The target is a 2Fe-2S iron-sulfur cluster binding domain-containing protein from Betaproteobacteria. The site we are considering consists of several loops and a short helical stretch, and the binder is a helical minibinder of 66 residues.

Target sequence: MPRVTFVEINGALREVDVAPGSTVLEAAKAHDLPLAGTCGGSMVCATCHVMIEAEDRAKLPPPSEDEENTLDLAFGVTADSRLGCQIKLTDAMHGIRIRLTSTMHQA

Starting binder sequence: SEEPIIEQSERIFIKALKKGFSEEEAYRIIEEHLKELMKEGLSKREAEEIYREFKKRIEEWLRRHQ

A model of the two together, with the target as the first chain:
Amino acid sequence: MPRVTFVEINGALREVDVAPGSTVLEAAKAHDLPLAGTCGGSMVCATCHVMIEAEDRAKLPPPSEDEENTLDLAFGVTADSRLGCQIKLTDAMHGIRIRLTSTMHQA
Amino acid sequence: SEEPIIEQSERIFIKALKKGFSEEEAYRIIEEHLKELMKEGLSKREAEEIYREFKKRIEEWLRRHQ
Repeated sequence: MPRVTFVEINGALREVDVAPGSTVLEAAKAHDLPLAGTCGGSMVCATCHVMIEAEDRAKLPPPSEDEENTLDLAFGVTADSRLGCQIKLTDAMHGIRIRLTSTMHQA
Repeated sequence: SEEPIIEQSERIFIKALKKGFSEEEAYRIIEEHLKELMKEGLSKREAEEIYREFKKRIEEWLRRHQ
């Protein structure tokens, strides 16, 4: 059972054990972390936007073209951006850090 | 500024239709999206204004593409 670390917007760290087969979104919801998932993984919204730095991204499969196109809906997208509904957590991903983001546009 | 959220809502709605959601389902997706933004600080007044403008624009878009 992999253990991952969520980094909240304020910088607080939450280590959690992930149930087998869980997505990042499902793991966040199971542990009451503030990650939205309005469209339930249908890839019509980007509310489950998270950031994973390059070191940890090497442990993930690359995003699909549909995920990349859907990320364009989010504010503040970088090379670190992924959709939490599209990352299925595996034992190989033990120790990754997942940064939560705000869905609110800063204007 | 409300404009970026209005544009985002339009893009979400259109993407939902292209993925096979009904108009009713797509409207519900936008309603839930705005509720999530309200949890992050969007006021109720702002959300109502955004929804009204979004709906105006999407109804015109539908007329032009139907």

At the start, the binder's first helix lies against target Val44, Asp66, Leu73 and Phe75, while its second reaches target Ala36, Thr38 and the loop from Ser102 to Met104. All structures and outcomes here come from computation, and none was measured in an experiment.

## Variant 1: two lysines

Is the K15T + K19E variant expected to lose affinity for the target?

Prediction: Yes, a great deal, so the starting design stays.

Both lysines sit on the binder's first helix, touch target Val44 and form salt bridges with target Asp66. The variant cannot be placed reliably on the target. Removing positive charges and adding a negative one beside an aspartate is a likely cause, though the replacements cannot be judged separately.

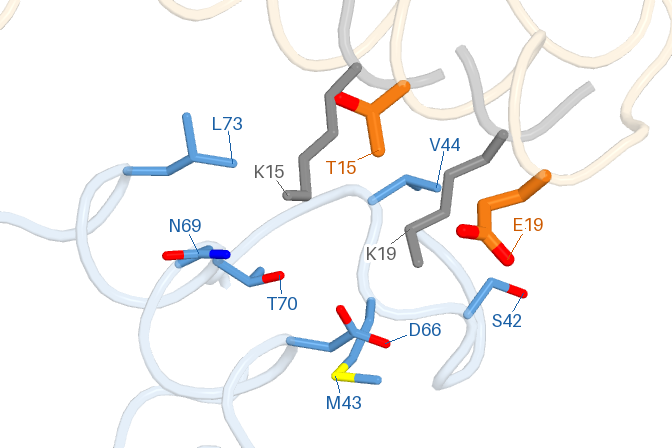
K15T + K19E near target Val44, Asp66 and Thr70, with old side chains gray, new ones orange and target residues blue. Each close-up shows one of several predicted models, with close polar atoms joined by dashes; some don't hold up in repeat predictions, and the text doesn't count them.

## Variant 2: positions 4 and 36

Claim: P4S + E36K is a better predicted binder than the starting design. Agree or disagree?

Prediction: Disagree; it binds worse and is set aside.

Binder Pro4, early in the first helix, rests against target Phe75 and His105, and binder Glu36, on the second, meets target Ala36. Serine offers less nonpolar surface and lysine reverses a charge, but without a dependable model of the complex we cannot say which matters.

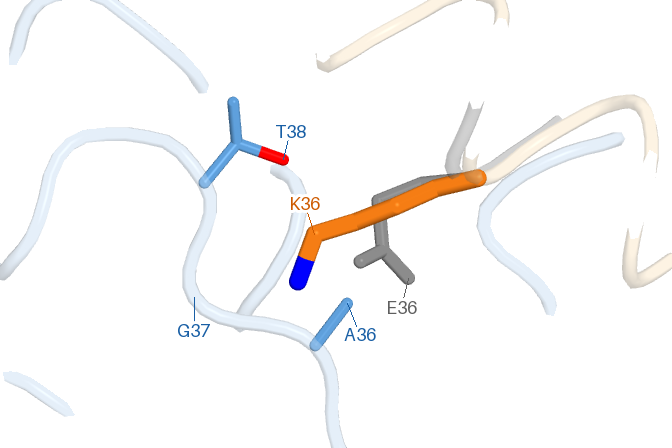
E36K beside target Ala36, Gly37 and Thr38.

## Variant 3: two aromatic rings

Can I12Y + E36W be regarded as beneficial for engaging the target?

Prediction: Yes, it is beneficial, and both replacements carry forward.

On the first helix, binder Ile12 touches target Leu73. Tyrosine keeps that contact, reaches target Cys45 and Thr47, and hydrogen-bonds to the backbone of target Ala46. Binder Trp36 spreads beyond target Ala36 to Pro34, Leu35 and Thr103. The broader coverage probably outweighs losses elsewhere, including binder Arg11's hydrogen bond to the backbone of target Asp72. The credit belongs to the pair.

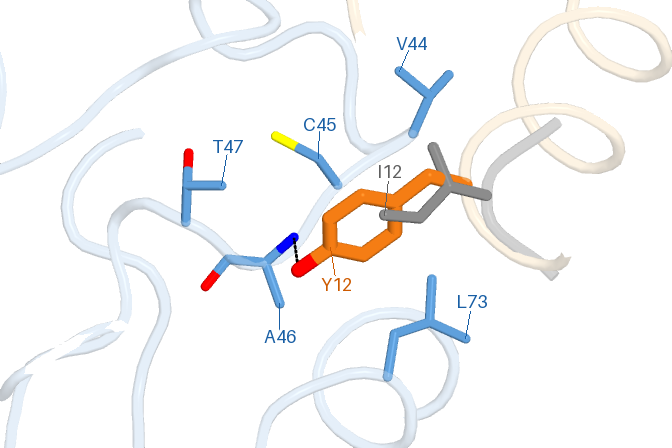
I12Y among target Cys45, Ala46, Thr47 and Leu73.

## Variant 4: proline at 40

Put plainly, does E40P help or harm binding?

Prediction: It harms it badly, so Glu40 stays.

Binder Glu40, on the second helix, hydrogen-bonds to side chains and backbone along target Ser102 to Met104. Proline only grazes Met104, and binder Leu42 loses its contact there too. Proline cannot supply the same bonds and may also distort the helix.

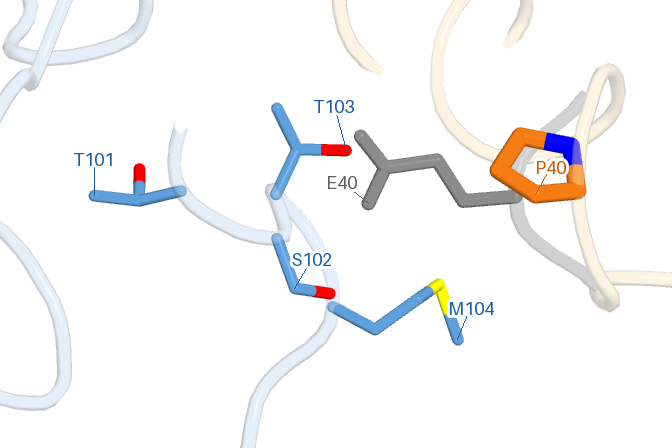
E40P beside target Ser102, Thr103 and Met104.

## Variant 5: neighbours on the second helix

Does the W36Y + L37K variant lose predicted affinity against the best design so far?

Prediction: Yes, the loss is large, and the pair is dropped.

Binder Trp36 covers target Pro34 to Ala36, while binder Leu37 lies against target Thr103 and Met104. With a smaller ring and a new charge, no trustworthy bound arrangement emerges, so contacts cannot assign the blame.

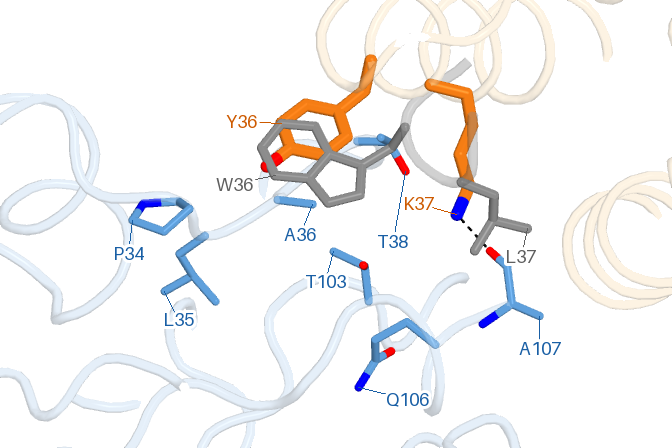
W36Y + L37K near target Pro34, Leu35, Ala36 and Thr103.

## Variant 6: positions 21 and 37

Claim: F21Y + L37E is modelled to bind better than the best design so far. Agree or disagree?

Prediction: Disagree; it binds far worse and is not kept.

In the binder's first loop, Tyr21 retains phenylalanine's contacts with target Ser42 and Val44 and adds a hydrogen bond to Ser42. Binder Glu37 likewise retains leucine's contacts and adds a bond to target Thr103. However, binder Glu40 loses its bonds to target Ser102 and the Thr103 backbone, perhaps because glutamates a helical turn apart repel each other.

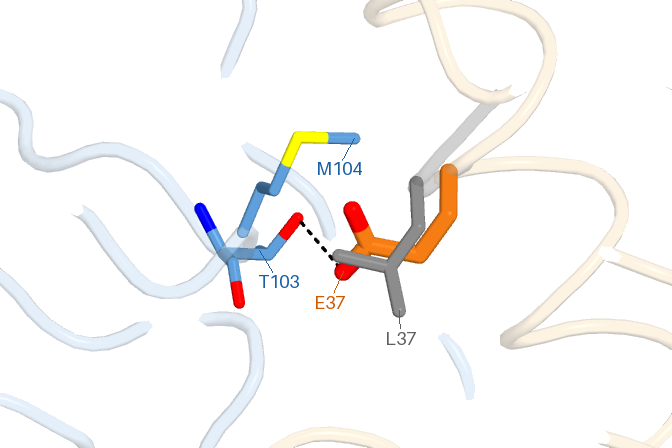
L37E against target Thr103 and Met104.

## Variant 7: positions 12 and 37

Can we count Y12I + L37F as beneficial?

Prediction: No, it is detrimental, and neither replacement is kept.

Binder Ile12 still touches target Cys45 and Leu73, but gives up tyrosine's contact with Thr47 and its bond to the Ala46 backbone. Binder Phe37 adds target Phe75 to leucine's contacts. The result fits a useful role for Tyr12 without isolating it.

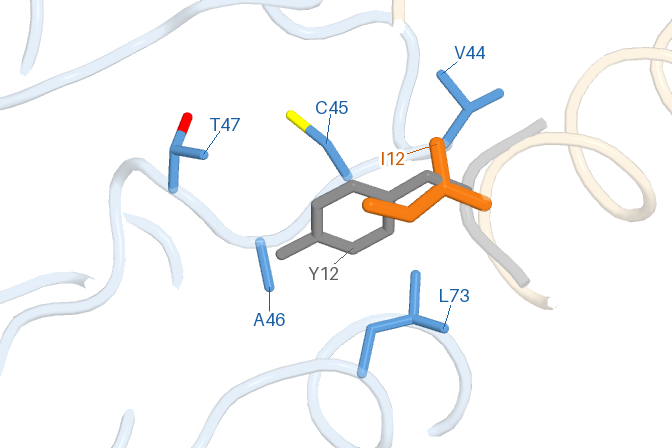
Y12I among target Cys45, Ala46, Thr47 and Leu73.

## Variant 8: positions 15 and 36

Does K15H + W36E help binding, or harm it?

Prediction: It harms it severely, and the variant is discarded.

Binder His15 keeps lysine's hydrogen bond to target Thr70 and adds one to the Met43 backbone, but lacks the salt bridge to Asp66. Binder Glu36 retains only target Ala36 from the tryptophan's broad patch. Either loss could contribute.

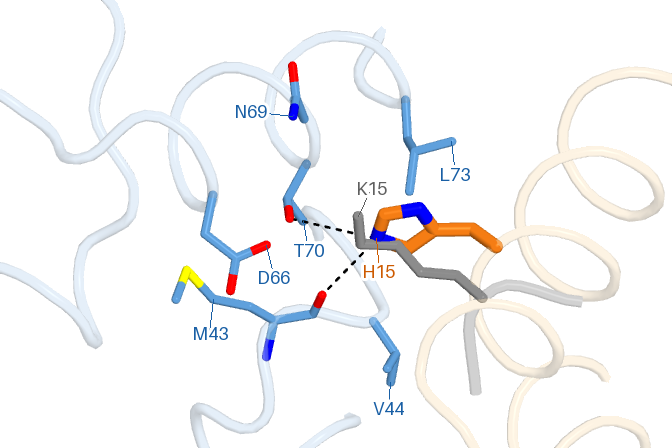
K15H near target Met43, Val44, Asp66 and Thr70.

## Variant 9: lysine at 37

Is the L37K variant expected to lose affinity?

Prediction: No, it gains affinity and becomes the best design so far.

Where leucine simply rests on target Thr103 and Met104, binder Lys37 hydrogen-bonds to the Thr103 backbone while still touching Met104. Binder Glu32 also gains contact with target Thr38. A flexible carbon chain with a polar tip seems to suit this loop. The setback in variant 5 therefore probably comes from W36Y or from the combination.

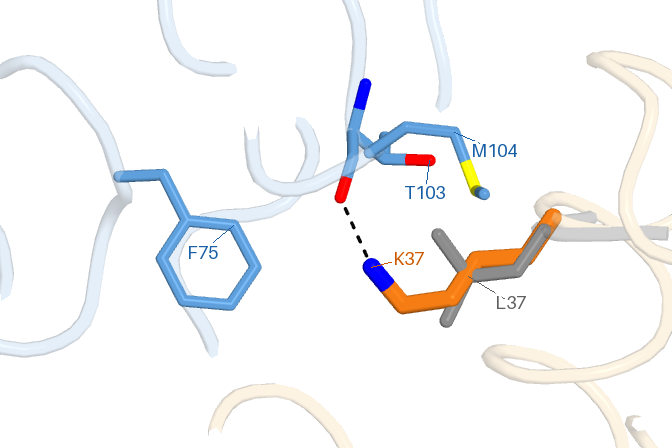
L37K beside target Phe75, Thr103 and Met104.

## Variant 10: positions 29 and 33

Claim: I29Q + H33V improves predicted binding over the best design so far. Agree or disagree?

Prediction: Disagree; it binds much worse, and the pair is rejected.

Binder Ile29 and His33, both on the second helix, only brush the target, near Thr38 and Val44 and near Thr38 and Thr47 respectively. The variant has no convincing placement, and such light contacts do not explain so large an effect.

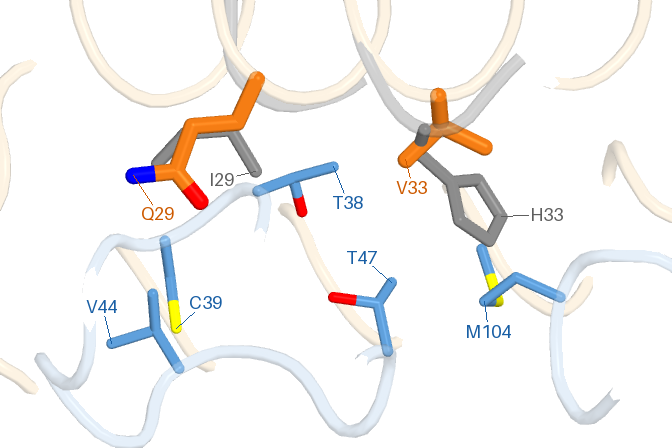
I29Q + H33V near target Thr38, Val44 and Thr47.

## Variant 11: arginine at 44

Can K44R be regarded as beneficial for engaging the target?

Prediction: No, it is inconsequential, and Lys44 remains.

This position is on the binder's third helix, where neither side chain makes lasting contact with the target. The positive charge is also preserved, so there is little reason to expect a change.

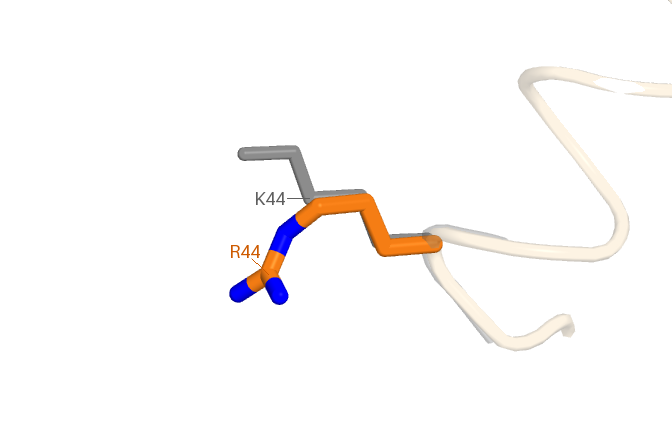
K44R, with no target residue close enough to be drawn.

## Variant 12: valine at 33

In plain terms, does H33V alone help or harm binding?

Prediction: It helps, and Val33 carries forward.

Valine settles against target Thr38 and Thr47, which histidine only skims. A compact nonpolar side chain plausibly fits their methyl groups better. Binder Tyr12 shifts its packing from target Thr47 to Ala46, and binder Glu40 loses its bond to the target Met104 backbone. In variant 10, suspicion now falls on I29Q, alone or in combination.

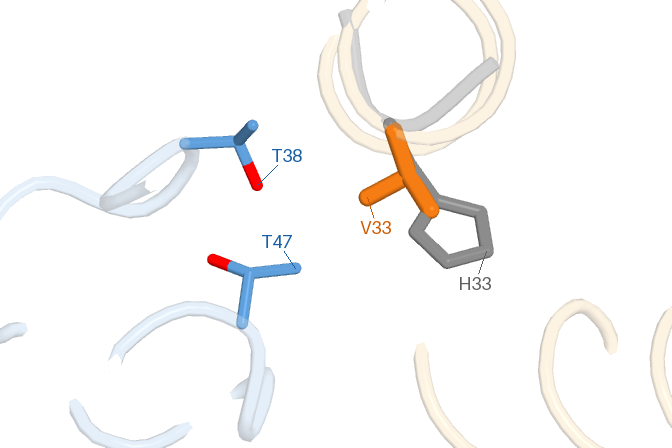
H33V against target Thr38 and Thr47.

## Variant 13: tyrosine at 21

Does the F21Y variant lose computed affinity?

Prediction: No, affinity is about the same, and Phe21 stays.

Either ring in this binder loop contacts target Ser42 and Val44. Tyrosine adds a hydrogen bond to Ser42, while binder Glu32 loses contact with target Thr38. An extra bond may bring little when water could satisfy the same groups. This also points toward L37E as the trouble in variant 6, although the surrounding design has since changed.

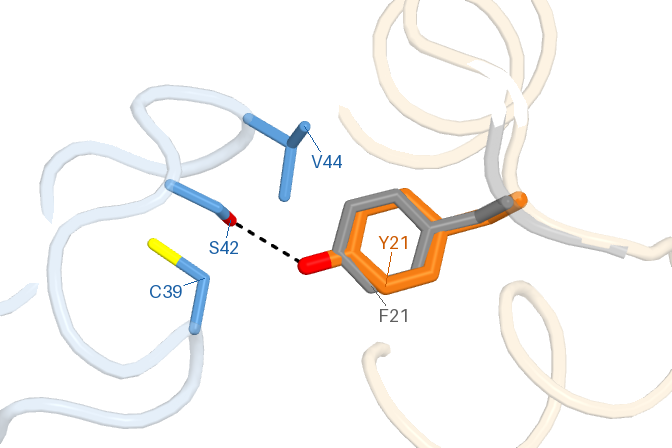
F21Y beside target Cys39, Ser42 and Val44.

## Variant 14: phenylalanine at 16

Claim: A16F is a better predicted binder than the best design so far. Agree or disagree?

Prediction: Disagree; it binds far worse and is dropped.

Binder Ala16, on the first helix, puts its methyl group against target Val44. With phenylalanine there is no reliable complex, possibly because the ring has no room.

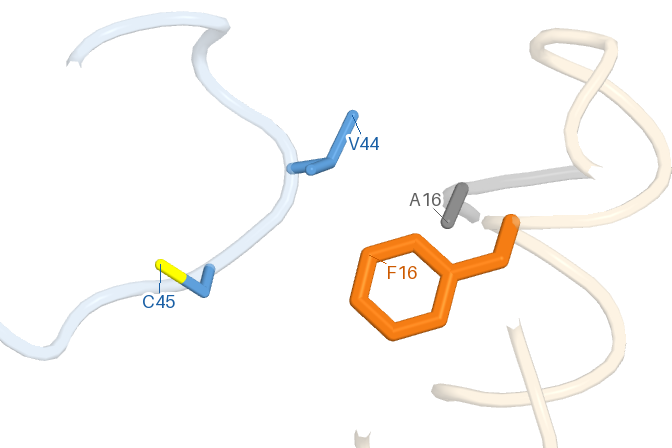
A16F near target Val44 and Cys45.

## Variant 15: isoleucine at 16

Can A16I be considered beneficial?

Prediction: No, it is strongly detrimental and is not kept.

Isoleucine is smaller than phenylalanine and chemically a natural partner for target Val44, yet the binder's placement again becomes uncertain. The space seems too tight for a branched side chain as well.

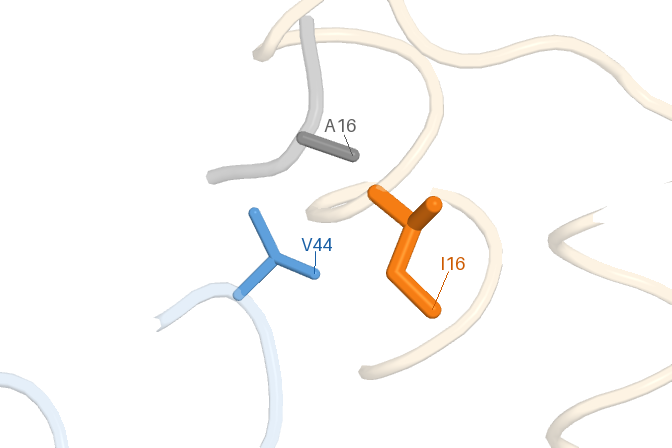
A16I against target Val44.

## Variant 16: glutamate at 16

Does A16E help or harm binding?

Prediction: It harms it greatly, so Ala16 remains.

Glutamate puts both length and charge where alanine meets target Val44, and no credible bound structure results. Aromatic, aliphatic and acidic replacements all fare badly, making size the simplest shared explanation.

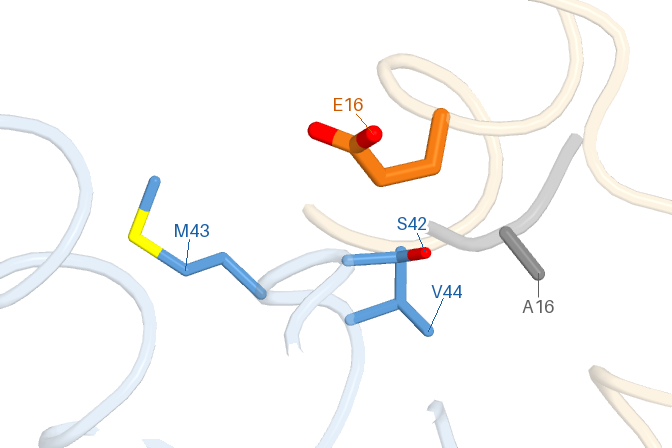
A16E near target Ser42, Met43 and Val44.

## Variant 17: tyrosine at 37

Is the K37Y variant expected to lose affinity?

Prediction: Yes, affinity is lost, and Lys37 stays.

Binder Tyr37 keeps the bond to the target Thr103 backbone and the contact with Met104, and adds packing against Thr103. Elsewhere, binder Glu40 regains its bond to target Met104, while binder Tyr12 loses packing with target Ala46. These mixed changes do not clearly explain the result; lysine's charge or flexibility may matter.

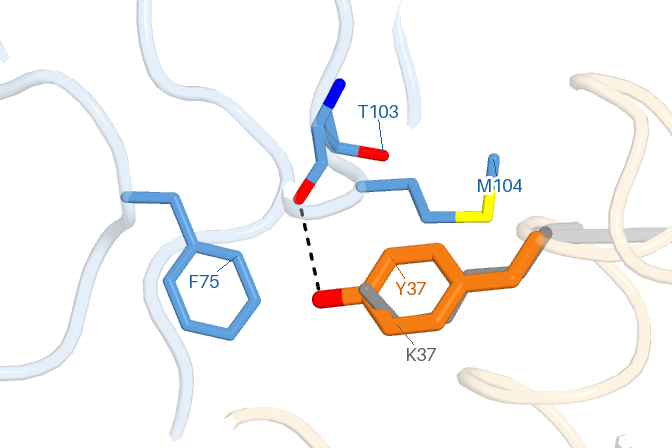
K37Y beside target Phe75, Thr103 and Met104.

## Variant 18: methionine at 19

Plainly, does K19M help or harm binding?

Prediction: It harms it sharply, and Lys19 is retained.

Methionine preserves the contact with target Val44 but cannot form lysine's salt bridge to Asp66. Binder Lys15 also loses its bridge to target Asp66 and its packing against Thr70. Since methionine is similar in size to lysine, the missing charge is the likely cause.

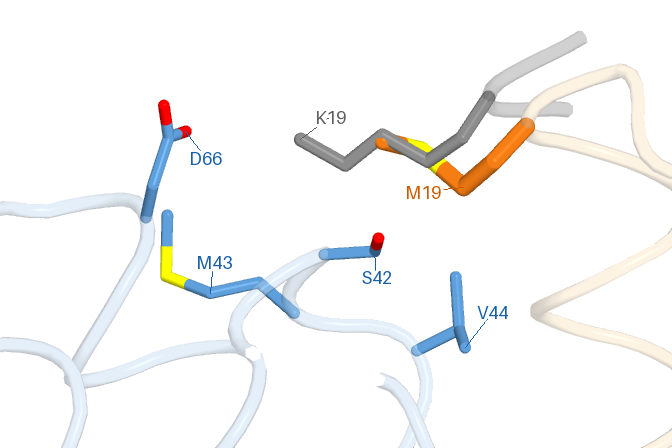
K19M near target Met43, Val44 and Asp66.

## What this target wants

The best design overall is variant 12, carrying I12Y + H33V + E36W + L37K. It is predicted to bind far better than the start, and its interface is modelled with confidence.

Final binder sequence: SEEPIIEQSERYFIKALKKGFSEEEAYRIIEEVLKWKMKEGLSKREAEEIYREFKKRIEEWLRRHQ

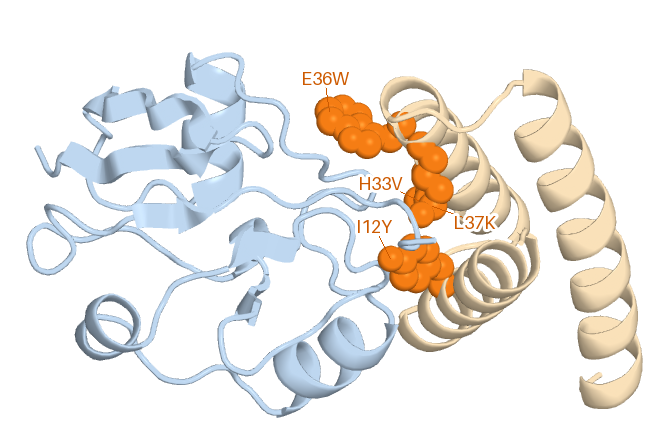
The whole final complex, with the target pale blue, the binder pale orange and side chains that differ from the start as orange spheres.

On the binder's first helix, the predictions favor lysines at 15 and 19 facing target Asp66, and a small alanine at 16 against target Val44. They favor tyrosine at 12, reaching the target Ala46 backbone, together with tryptophan at 36 on the second helix, covering target Pro34 to Ala36, though neither ring is tested alone. That second helix also does best with compact valine at 33 against target Thr38 and Thr47, and with lysine at 37 and glutamate at 40 bonding to the target loop around Thr103.

Binder positions 21 and 44 tolerate the conservative replacements tried. The predictions argue against enlarging Ala16, removing positive charge near target Asp66, putting proline at 40 or trading Lys37 for tyrosine. Less directly, the paired replacements warn against glutamine at 29, glutamate at 37 and a smaller side chain in place of Trp36.